Varying the loops of a nanobody against dTDP-4-dehydrorhamnose 3,5-epimerase

The starting design was a nanobody (VHH) that the model could not place with confidence on its target, the bacterial enzyme dTDP-4-dehydrorhamnose 3,5-epimerase. All structures and binding outcomes here came from computer prediction, and none was measured at the bench.

Target sequence: MIHYQADPDLAGVYLIEPDCYGDARGYFAETYRTADFAATVAPRPWVQENESSSVRGVLRGLHLQRGEASQAKLVRCVVGEIIDLIVDLRRDSDTYGQWRSYHLSEQNHRQLYIPREFAHGFLVLSEQAKFLYKVDNGYAPESELCIRYDDPQLAIPWESWGISSEELILSDKDLRGISLADYTASRF

Starting nanobody: DVQLVESGGGLVQPGGSLRLSCAYSGSTDGISAMDWYRQAPGKERELVAGITFIEALGADSTNYADSVKGRFTISRDSAKNTVYLQMNSLKPEDTAVYYCNAIESFEEPEIKYWGQGTQVTVSS

The predicted pose of the binder on its target:
């Protein structure tokens, strides 16, 4: 069975927990069922699935694609543990500019459903993490934006999760993110 | 394949100005950022200025090393596929070989292309 829990504050966000059945050989979990997902969360025709492997201290994000190429995501951490972080950037949302974090790990089997028009990122807490996600739209570099991880309005407390600012590892692209203020000013 | 050609280096007196150019050609649609680096004799290559192409906003974002802020300006002419570094109030410590760098971004990994470099010498 798969358990779906709507986020109490960010409309349309779901924390998803599959039941995990273990014995001496390991475990089994049904991690996705199309009919249940469509009925409870949203009917999403997933078109692409990606996997990344990252070392401790890696921070990827905060990414989104704008306009018609916007992406909904279903994300999970299949090896290790991460803090997954989302920012509501939906134009007419009552929670615009608010963020939430979720602990996703190999041990808790949690998944996160992220509606379109959210910025998304994650911070690796374990020595290694493998991150797996589905998207309902393909990669569109001309629509891609990155919100700066250390944006002063968001004030995300990355160090509170045990990785100091000196330990953070970001790509050149992610270090070049724009501010939330600039994104807001550019509202199409 | 991306090719980068720098120009505009030379000898200049302290307090003078130079404009470096970096023309980029080839398969350029994937370029997301371009940077100027410099390397003085016996020193490590260091970032001087960067420009990020934000196509989704129709705008560019710039960043500078502390040592050049207020003196150097990076800019782009997309019609000419050229990035410029306007260097004003030049000092002897700005003497270095200046390299253009282009970053082609996929989800991963980032691919970097380098020019051959152009010499800037600031002396009396």

A script chose changes in the nanobody's binding loops, CDR1, CDR2 and CDR3. Each candidate was built on and compared with the reference, meaning the best design so far. Residues are numbered sequentially along each chain, with no antibody numbering scheme.

1. Changing A to S at position 33 and D to K at position 35 in CDR1, along with F to N at position 106 in CDR3, was predicted to be deleterious. This reversed a charge and replaced two nonpolar side chains with polar ones. Neither design had a reliable pose, so contacts could not explain the decline.

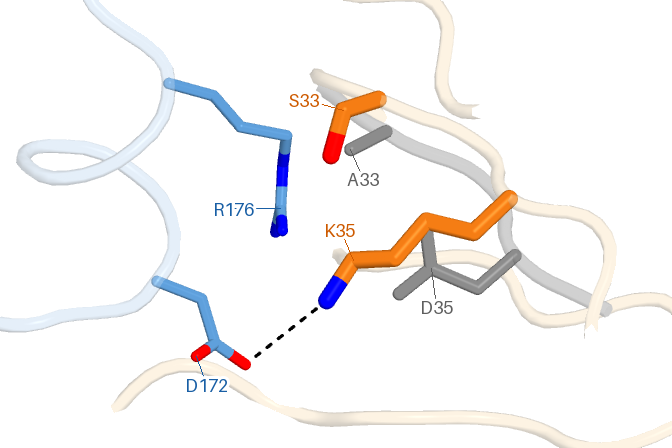
D to K at 35 and A to S at 33 are shown with target D172 and R176, with old side chains in gray, new ones in orange and target residues in blue. In every panel, a dashed line is a polar contact in that particular model; some don't hold up in repeat predictions, and the text doesn't count them.

2. With D to E at position 35 in CDR1 and T to S at position 52 in CDR2, computed binding went down. Both changes were conservative, lengthening an acid by one carbon and removing a methyl group. The nanobody's placement remained uncertain.

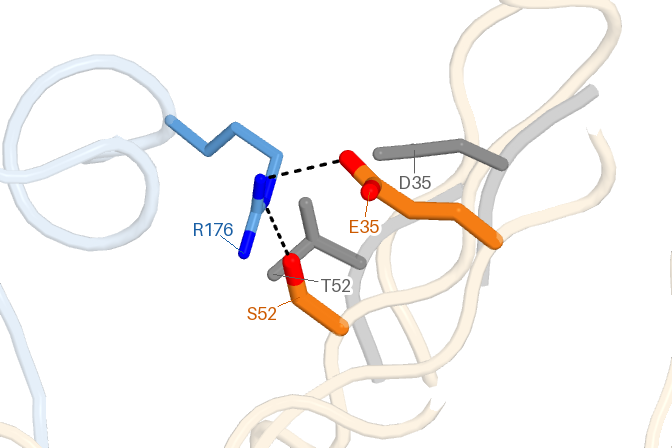
D to E at 35 and T to S at 52 are shown with target R176.

3. This candidate combined D to E at position 35, I to L at position 54 in CDR2 and E to L at position 108 in CDR3, and it was inferior by the score. Leucine kept position 54 hydrophobic and removed the charge at 108, but there was no dependable interface in which to judge either effect.

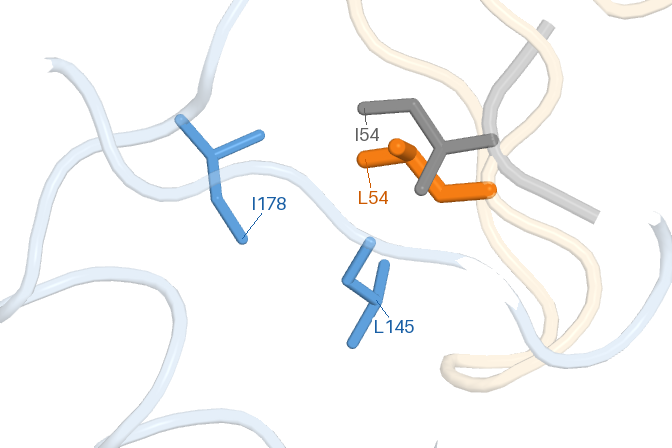
I to L at 54 is shown with target L145 and I178.

4. Two CDR3 changes, I to F at position 103 and E to D at position 110, were computed to be unfavorable. The loop gained an aromatic ring and held one of its acids closer to the backbone. No trustworthy pose emerged to suggest a reason.

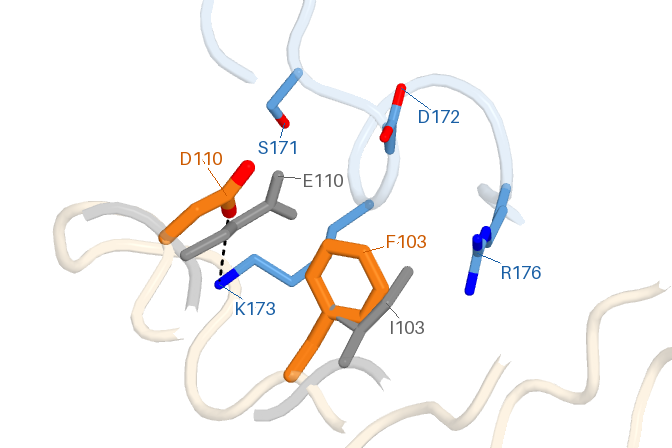
E to D at 110 and I to F at 103 are shown with target S171, D172, K173 and R176.

5. Together, A to W at position 33, D to L at position 35 and T to I at position 52 were predicted to be damaging. All three made CDR1 or CDR2 more hydrophobic. Such side chains generally help when they meet a complementary surface, and the model identified none with confidence.

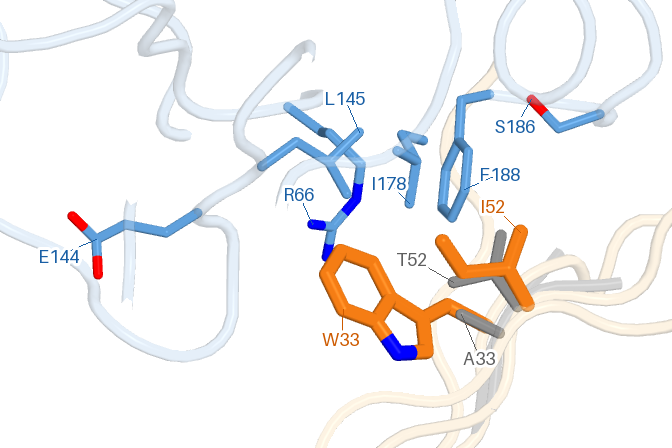
A to W at 33 and T to I at 52 are shown with target residues including E144, L145 and I178, with the old binder laid onto the new pose.

6. After T to E at position 52 and I to W at position 103, computed binding fell. CDR2 gained a negative charge and CDR3 a much larger side chain. With the binding site still unresolved, the loss could not be traced to either.

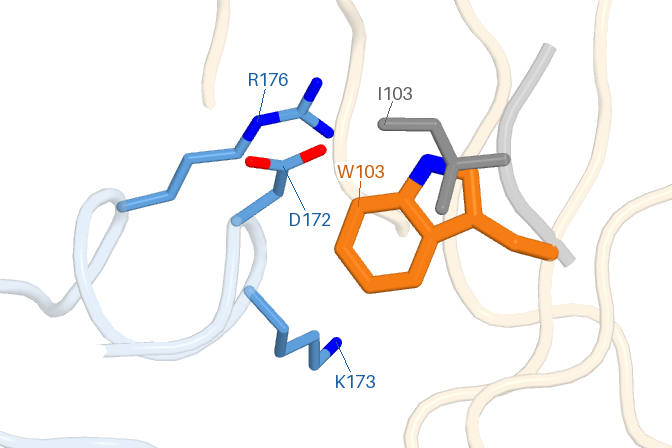
I to W at 103 is shown with target D172, K173 and R176.

7. Pairing A to N at position 33 with L to Y at position 57 in CDR2 was predicted to be deleterious. Both new side chains were larger and able to form hydrogen bonds, but no partners could be reliably assigned to them.

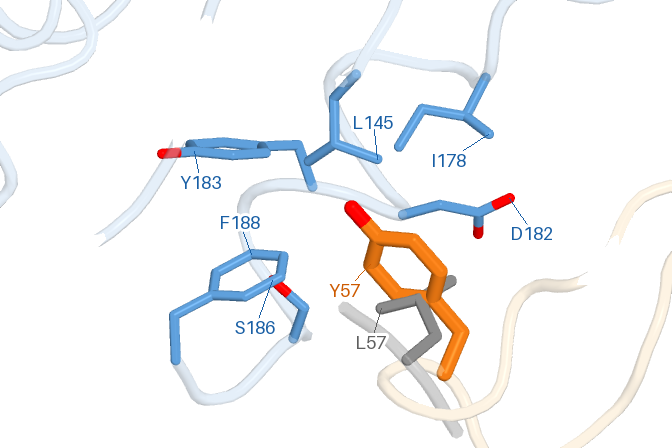
L to Y at 57 is shown with target residues including L145, I178 and F188, with the old binder laid onto the new pose.

8. The changes I to W at position 103 and E to W at position 110 gave a candidate that was inferior by the score. Tryptophan can bury a large surface, yet two of them in CDR3 produced no convincing pose.

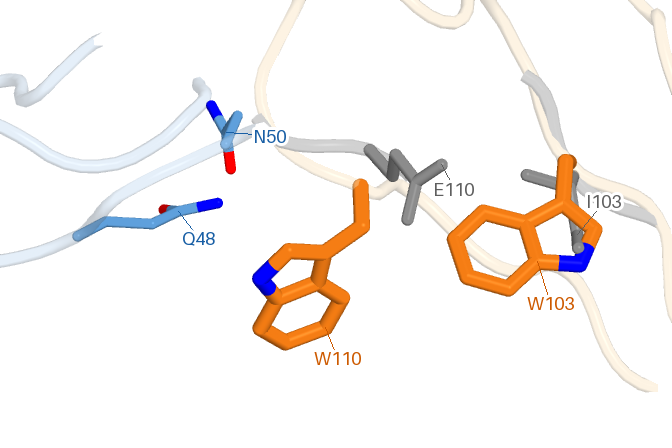
E to W at 110 and I to W at 103 are shown with target Q48 and N50, with the old binder laid onto the new pose.

9. Making A to G at position 56 in CDR2 and E to M at position 107 in CDR3 was computed to be unfavorable. Glycine allows more backbone freedom, and methionine replaced a charge with a flexible nonpolar chain. The structure was too uncertain to show which mattered.

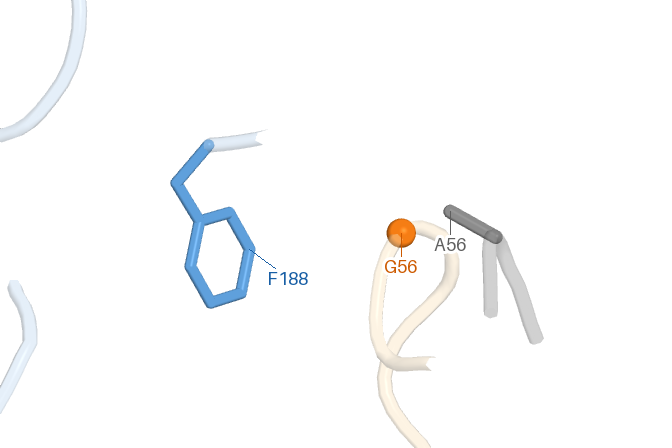
A to G at 56 is shown with target F188, with the old binder laid onto the new pose.

10. With I to E at position 103 and E to Y at position 108, computed binding declined. In effect, a negative charge moved along CDR3 and a ring took its former place. The nanobody again lacked a settled position.

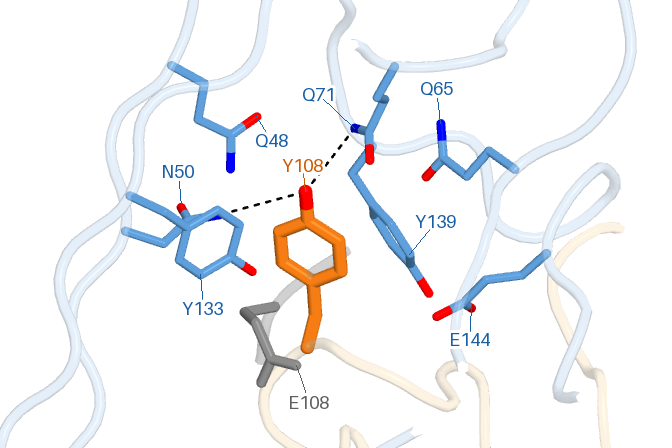
E to Y at 108 is shown with target residues including Q48, N50, Y133 and Y139, with the old binder laid onto the new pose.

11. Within CDR2, T to M at position 52 and L to A at position 57 were predicted to be damaging. One side chain grew and lost its hydroxyl, while the other shrank to a methyl group. No reliable contacts explained the result, and the starting design remained the reference.

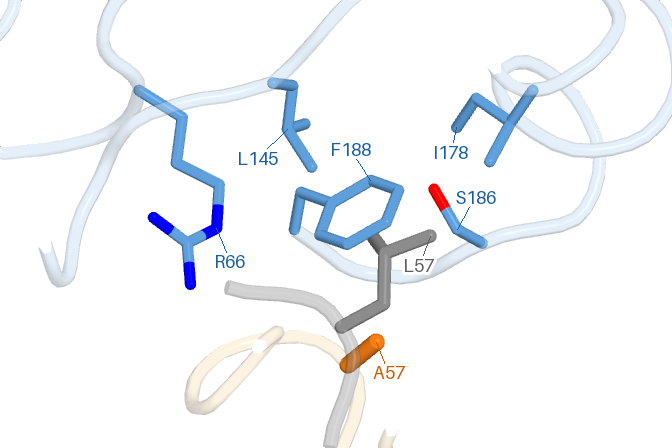
L to A at 57 is shown with target residues including L145, I178 and F188.

12. The combination of T to V at position 52 and E to D at position 110 was inferior by the score. Valine has nearly the shape of threonine, but its side chain cannot hydrogen-bond. Without a credible pose, the importance of that difference stayed open.

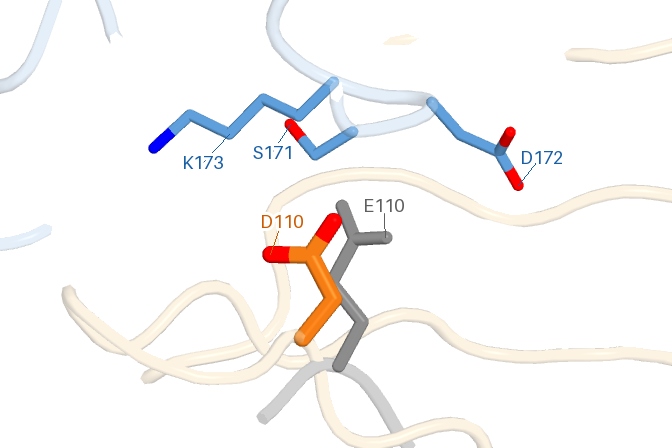
E to D at 110 is shown with target S171, D172 and K173.

13. Changing I to R at position 54 in CDR2 and F to Y at position 106 in CDR3 was predicted to be beneficial. A confident pose appeared where there had been none. The nanobody's R54 hydrogen-bonded to the backbone of target R176 and lay against target I178, while its Y106 rested on target Y139. Arginine may have suited this spot because its long stem can pack while its tip donates hydrogen bonds, which isoleucine and leucine cannot do. The two changes were not tested separately, and both were carried into the new reference.

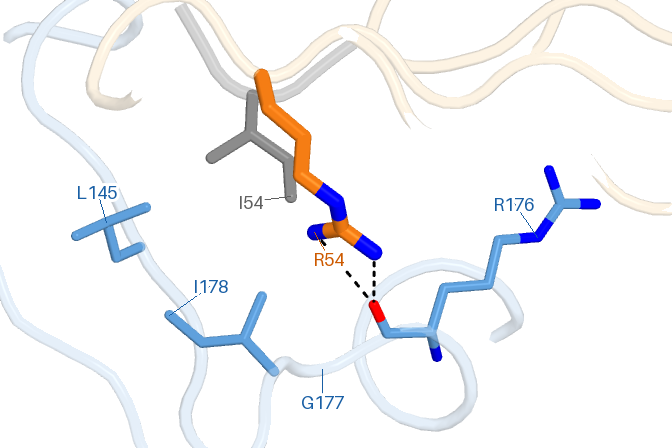
I to R at 54 is shown with target L145, R176, G177 and I178.

14. With L to F at position 57 and E to Q at position 108, computed binding went down sharply. In the reference, L57 had nestled against target L145 and I178, and E108 had formed a salt bridge with target R60. The candidate lost its defined pose altogether. A rigid ring may have fitted that hydrophobic patch poorly, and neutral glutamine could not keep the salt bridge. Either could have been responsible, and both were discarded.

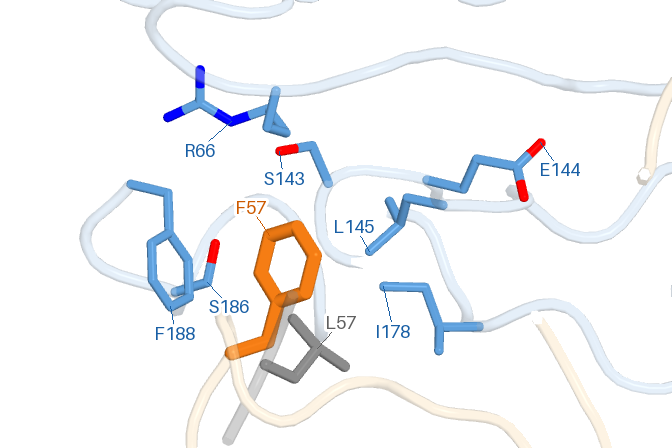
L to F at 57 is shown with target residues including E144, L145 and I178.

15. Two CDR3 changes, E to Q at position 104 and E to Q at position 107, were predicted to be strongly advantageous. Position 104 had no consistent target contact before or after. The nanobody's E107 had hydrogen-bonded to target Q48 and packed against target Y139. Q107 kept that packing, bonded to target N50 instead, and used its backbone to hydrogen-bond with target Y139 and K173. The nanobody's A33 also came to rest on target R176.

An amide can both donate and accept hydrogen bonds, which plausibly suited this polar site. Removing two negative charges may also have eased repulsion within the acidic CDR3, so position 104 could have contributed. Both changes entered the reference.

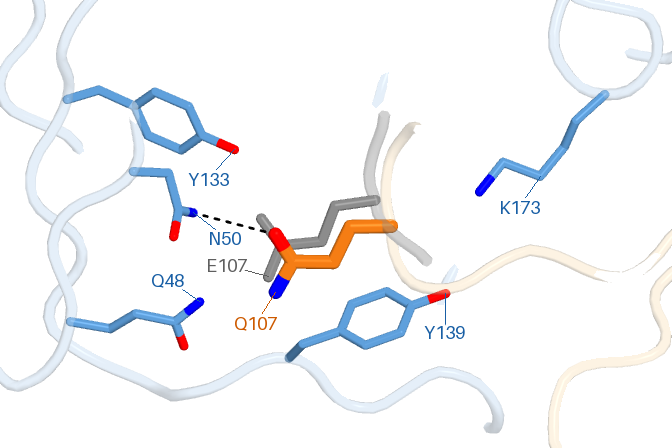
E to Q at 107 is shown with target Q48, N50, Y133, Y139 and K173.

16. Combining D to E at position 35, T to N at position 52 and E to D at position 108 was computed to be highly unfavorable. The reference had engaged target R176 through a salt bridge from D35 and packing from T52. Its E108 had paired with target R60, despite lying near the similarly charged target D174. The candidate preserved every charge but could no longer be placed reliably. This suggested that reach and shape mattered, although the three changes could not be disentangled.

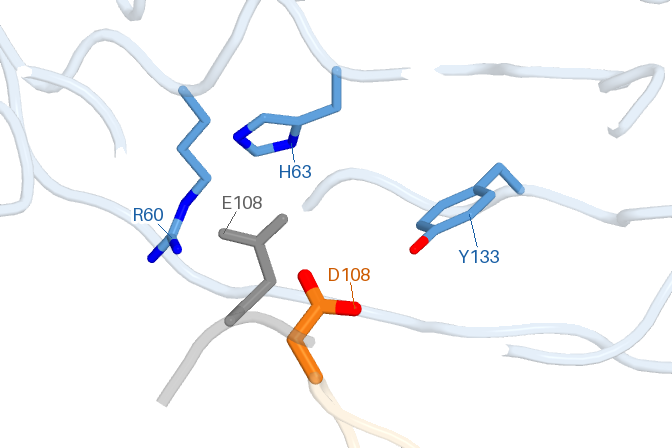
E to D at 108 is shown with target R60, H63 and Y133.

17. The set of T to I at position 52, E to R at position 55 in CDR2 and E to K at position 108 was far inferior by the score. Previously, the nanobody's T52 had touched target R176, E55 had lain against target E142, and E108 had bridged to target R60. No dependable pose survived. Arginine beside E142 might have looked attractive, but lysine at 108 would have set a positive charge against R60. That repulsion was one possible cause, and the reference stayed as it was.

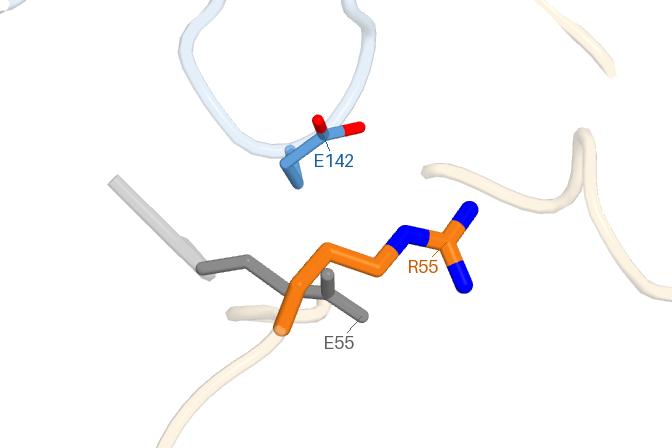
E to R at 55 is shown with target E142, with the variant laid onto the earlier design's pose.

18. With D to Y at position 29 in CDR1, E to P at position 55 in CDR2 and P to I at position 109 in CDR3, computed binding went up. D29 had made no lasting contact, whereas Y29 packed against target P141, a common pairing of aromatic and proline rings. P55 kept the contact with target E142 without placing one acid beside another, and it may have stiffened the loop. Position 109 had no regular target contact in either form, while the nanobody's Q107 regained a hydrogen bond to target Q48. The gain could not be assigned to one change, and all three were kept.

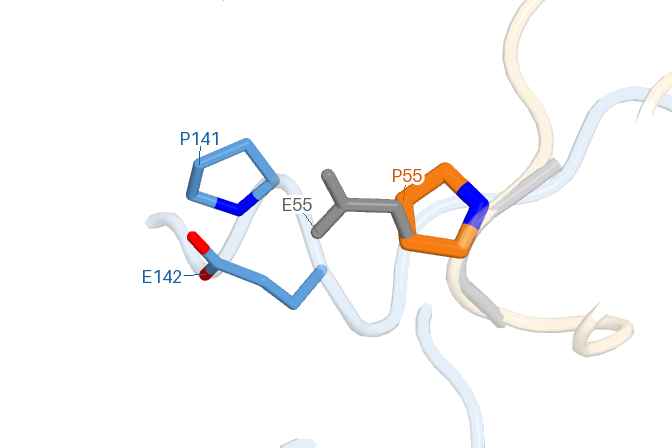
E to P at 55 is shown with target P141 and E142.

Candidate 18 was the best design overall, with a confidently modelled interface and predicted binding far above that of the start. It carried Y29, R54, P55, Q104, Y106, Q107 and I109 as its new residues.

Final nanobody: DVQLVESGGGLVQPGGSLRLSCAYSGSTYGISAMDWYRQAPGKERELVAGITFRPALGADSTNYADSVKGRFTISRDSAKNTVYLQMNSLKPEDTAVYYCNAIQSYQEIEIKYWGQGTQVTVSS

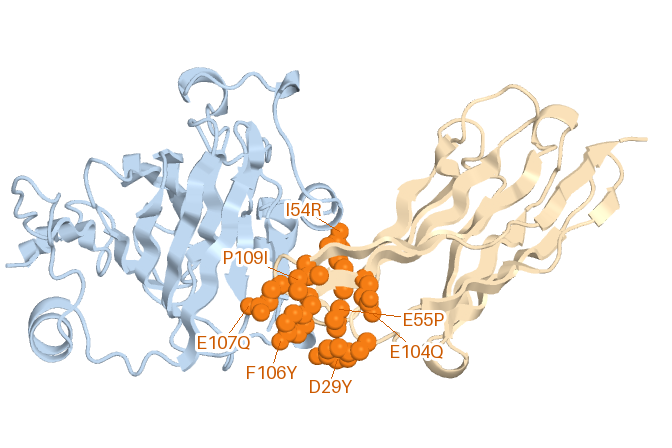
The final complex is shown with the target in pale blue, the nanobody in pale orange and the side chains that differ from the start as orange spheres.

For this target, the predictions favored a cluster around its helical residue R176: a short acid at nanobody position 35 for a salt bridge, threonine at 52 for packing and hydrogen bonding, alanine at 33, and arginine at 54 to reach the target backbone. Beside it, they favored nonpolar contacts, with nanobody L57 on target L145 and I178, P55 on target E142, and Y29 on target P141. The nanobody's small A56 packed against target S143 and L145 and made a backbone-to-backbone hydrogen bond with E142.

In CDR3, the predictions favored an aromatic residue at 106 against target Y139, a neutral amide at 107 for target Q48 and N50, and a full-length glutamate at 108 for target R60 and H63. Target D172 was met by packing from nanobody I103 and a salt bridge from K112. Nanobody E110 hydrogen-bonded to the backbone of target D172 and K173, although its charge sat close to that of D172.

The predictions argued against changing D35, T52, L57 or E108, since every candidate that did so fared worse, even with conservative replacements. Those changes always came in groups, and many were tried before there was a reliable pose, so the case against any one of them remained an inference.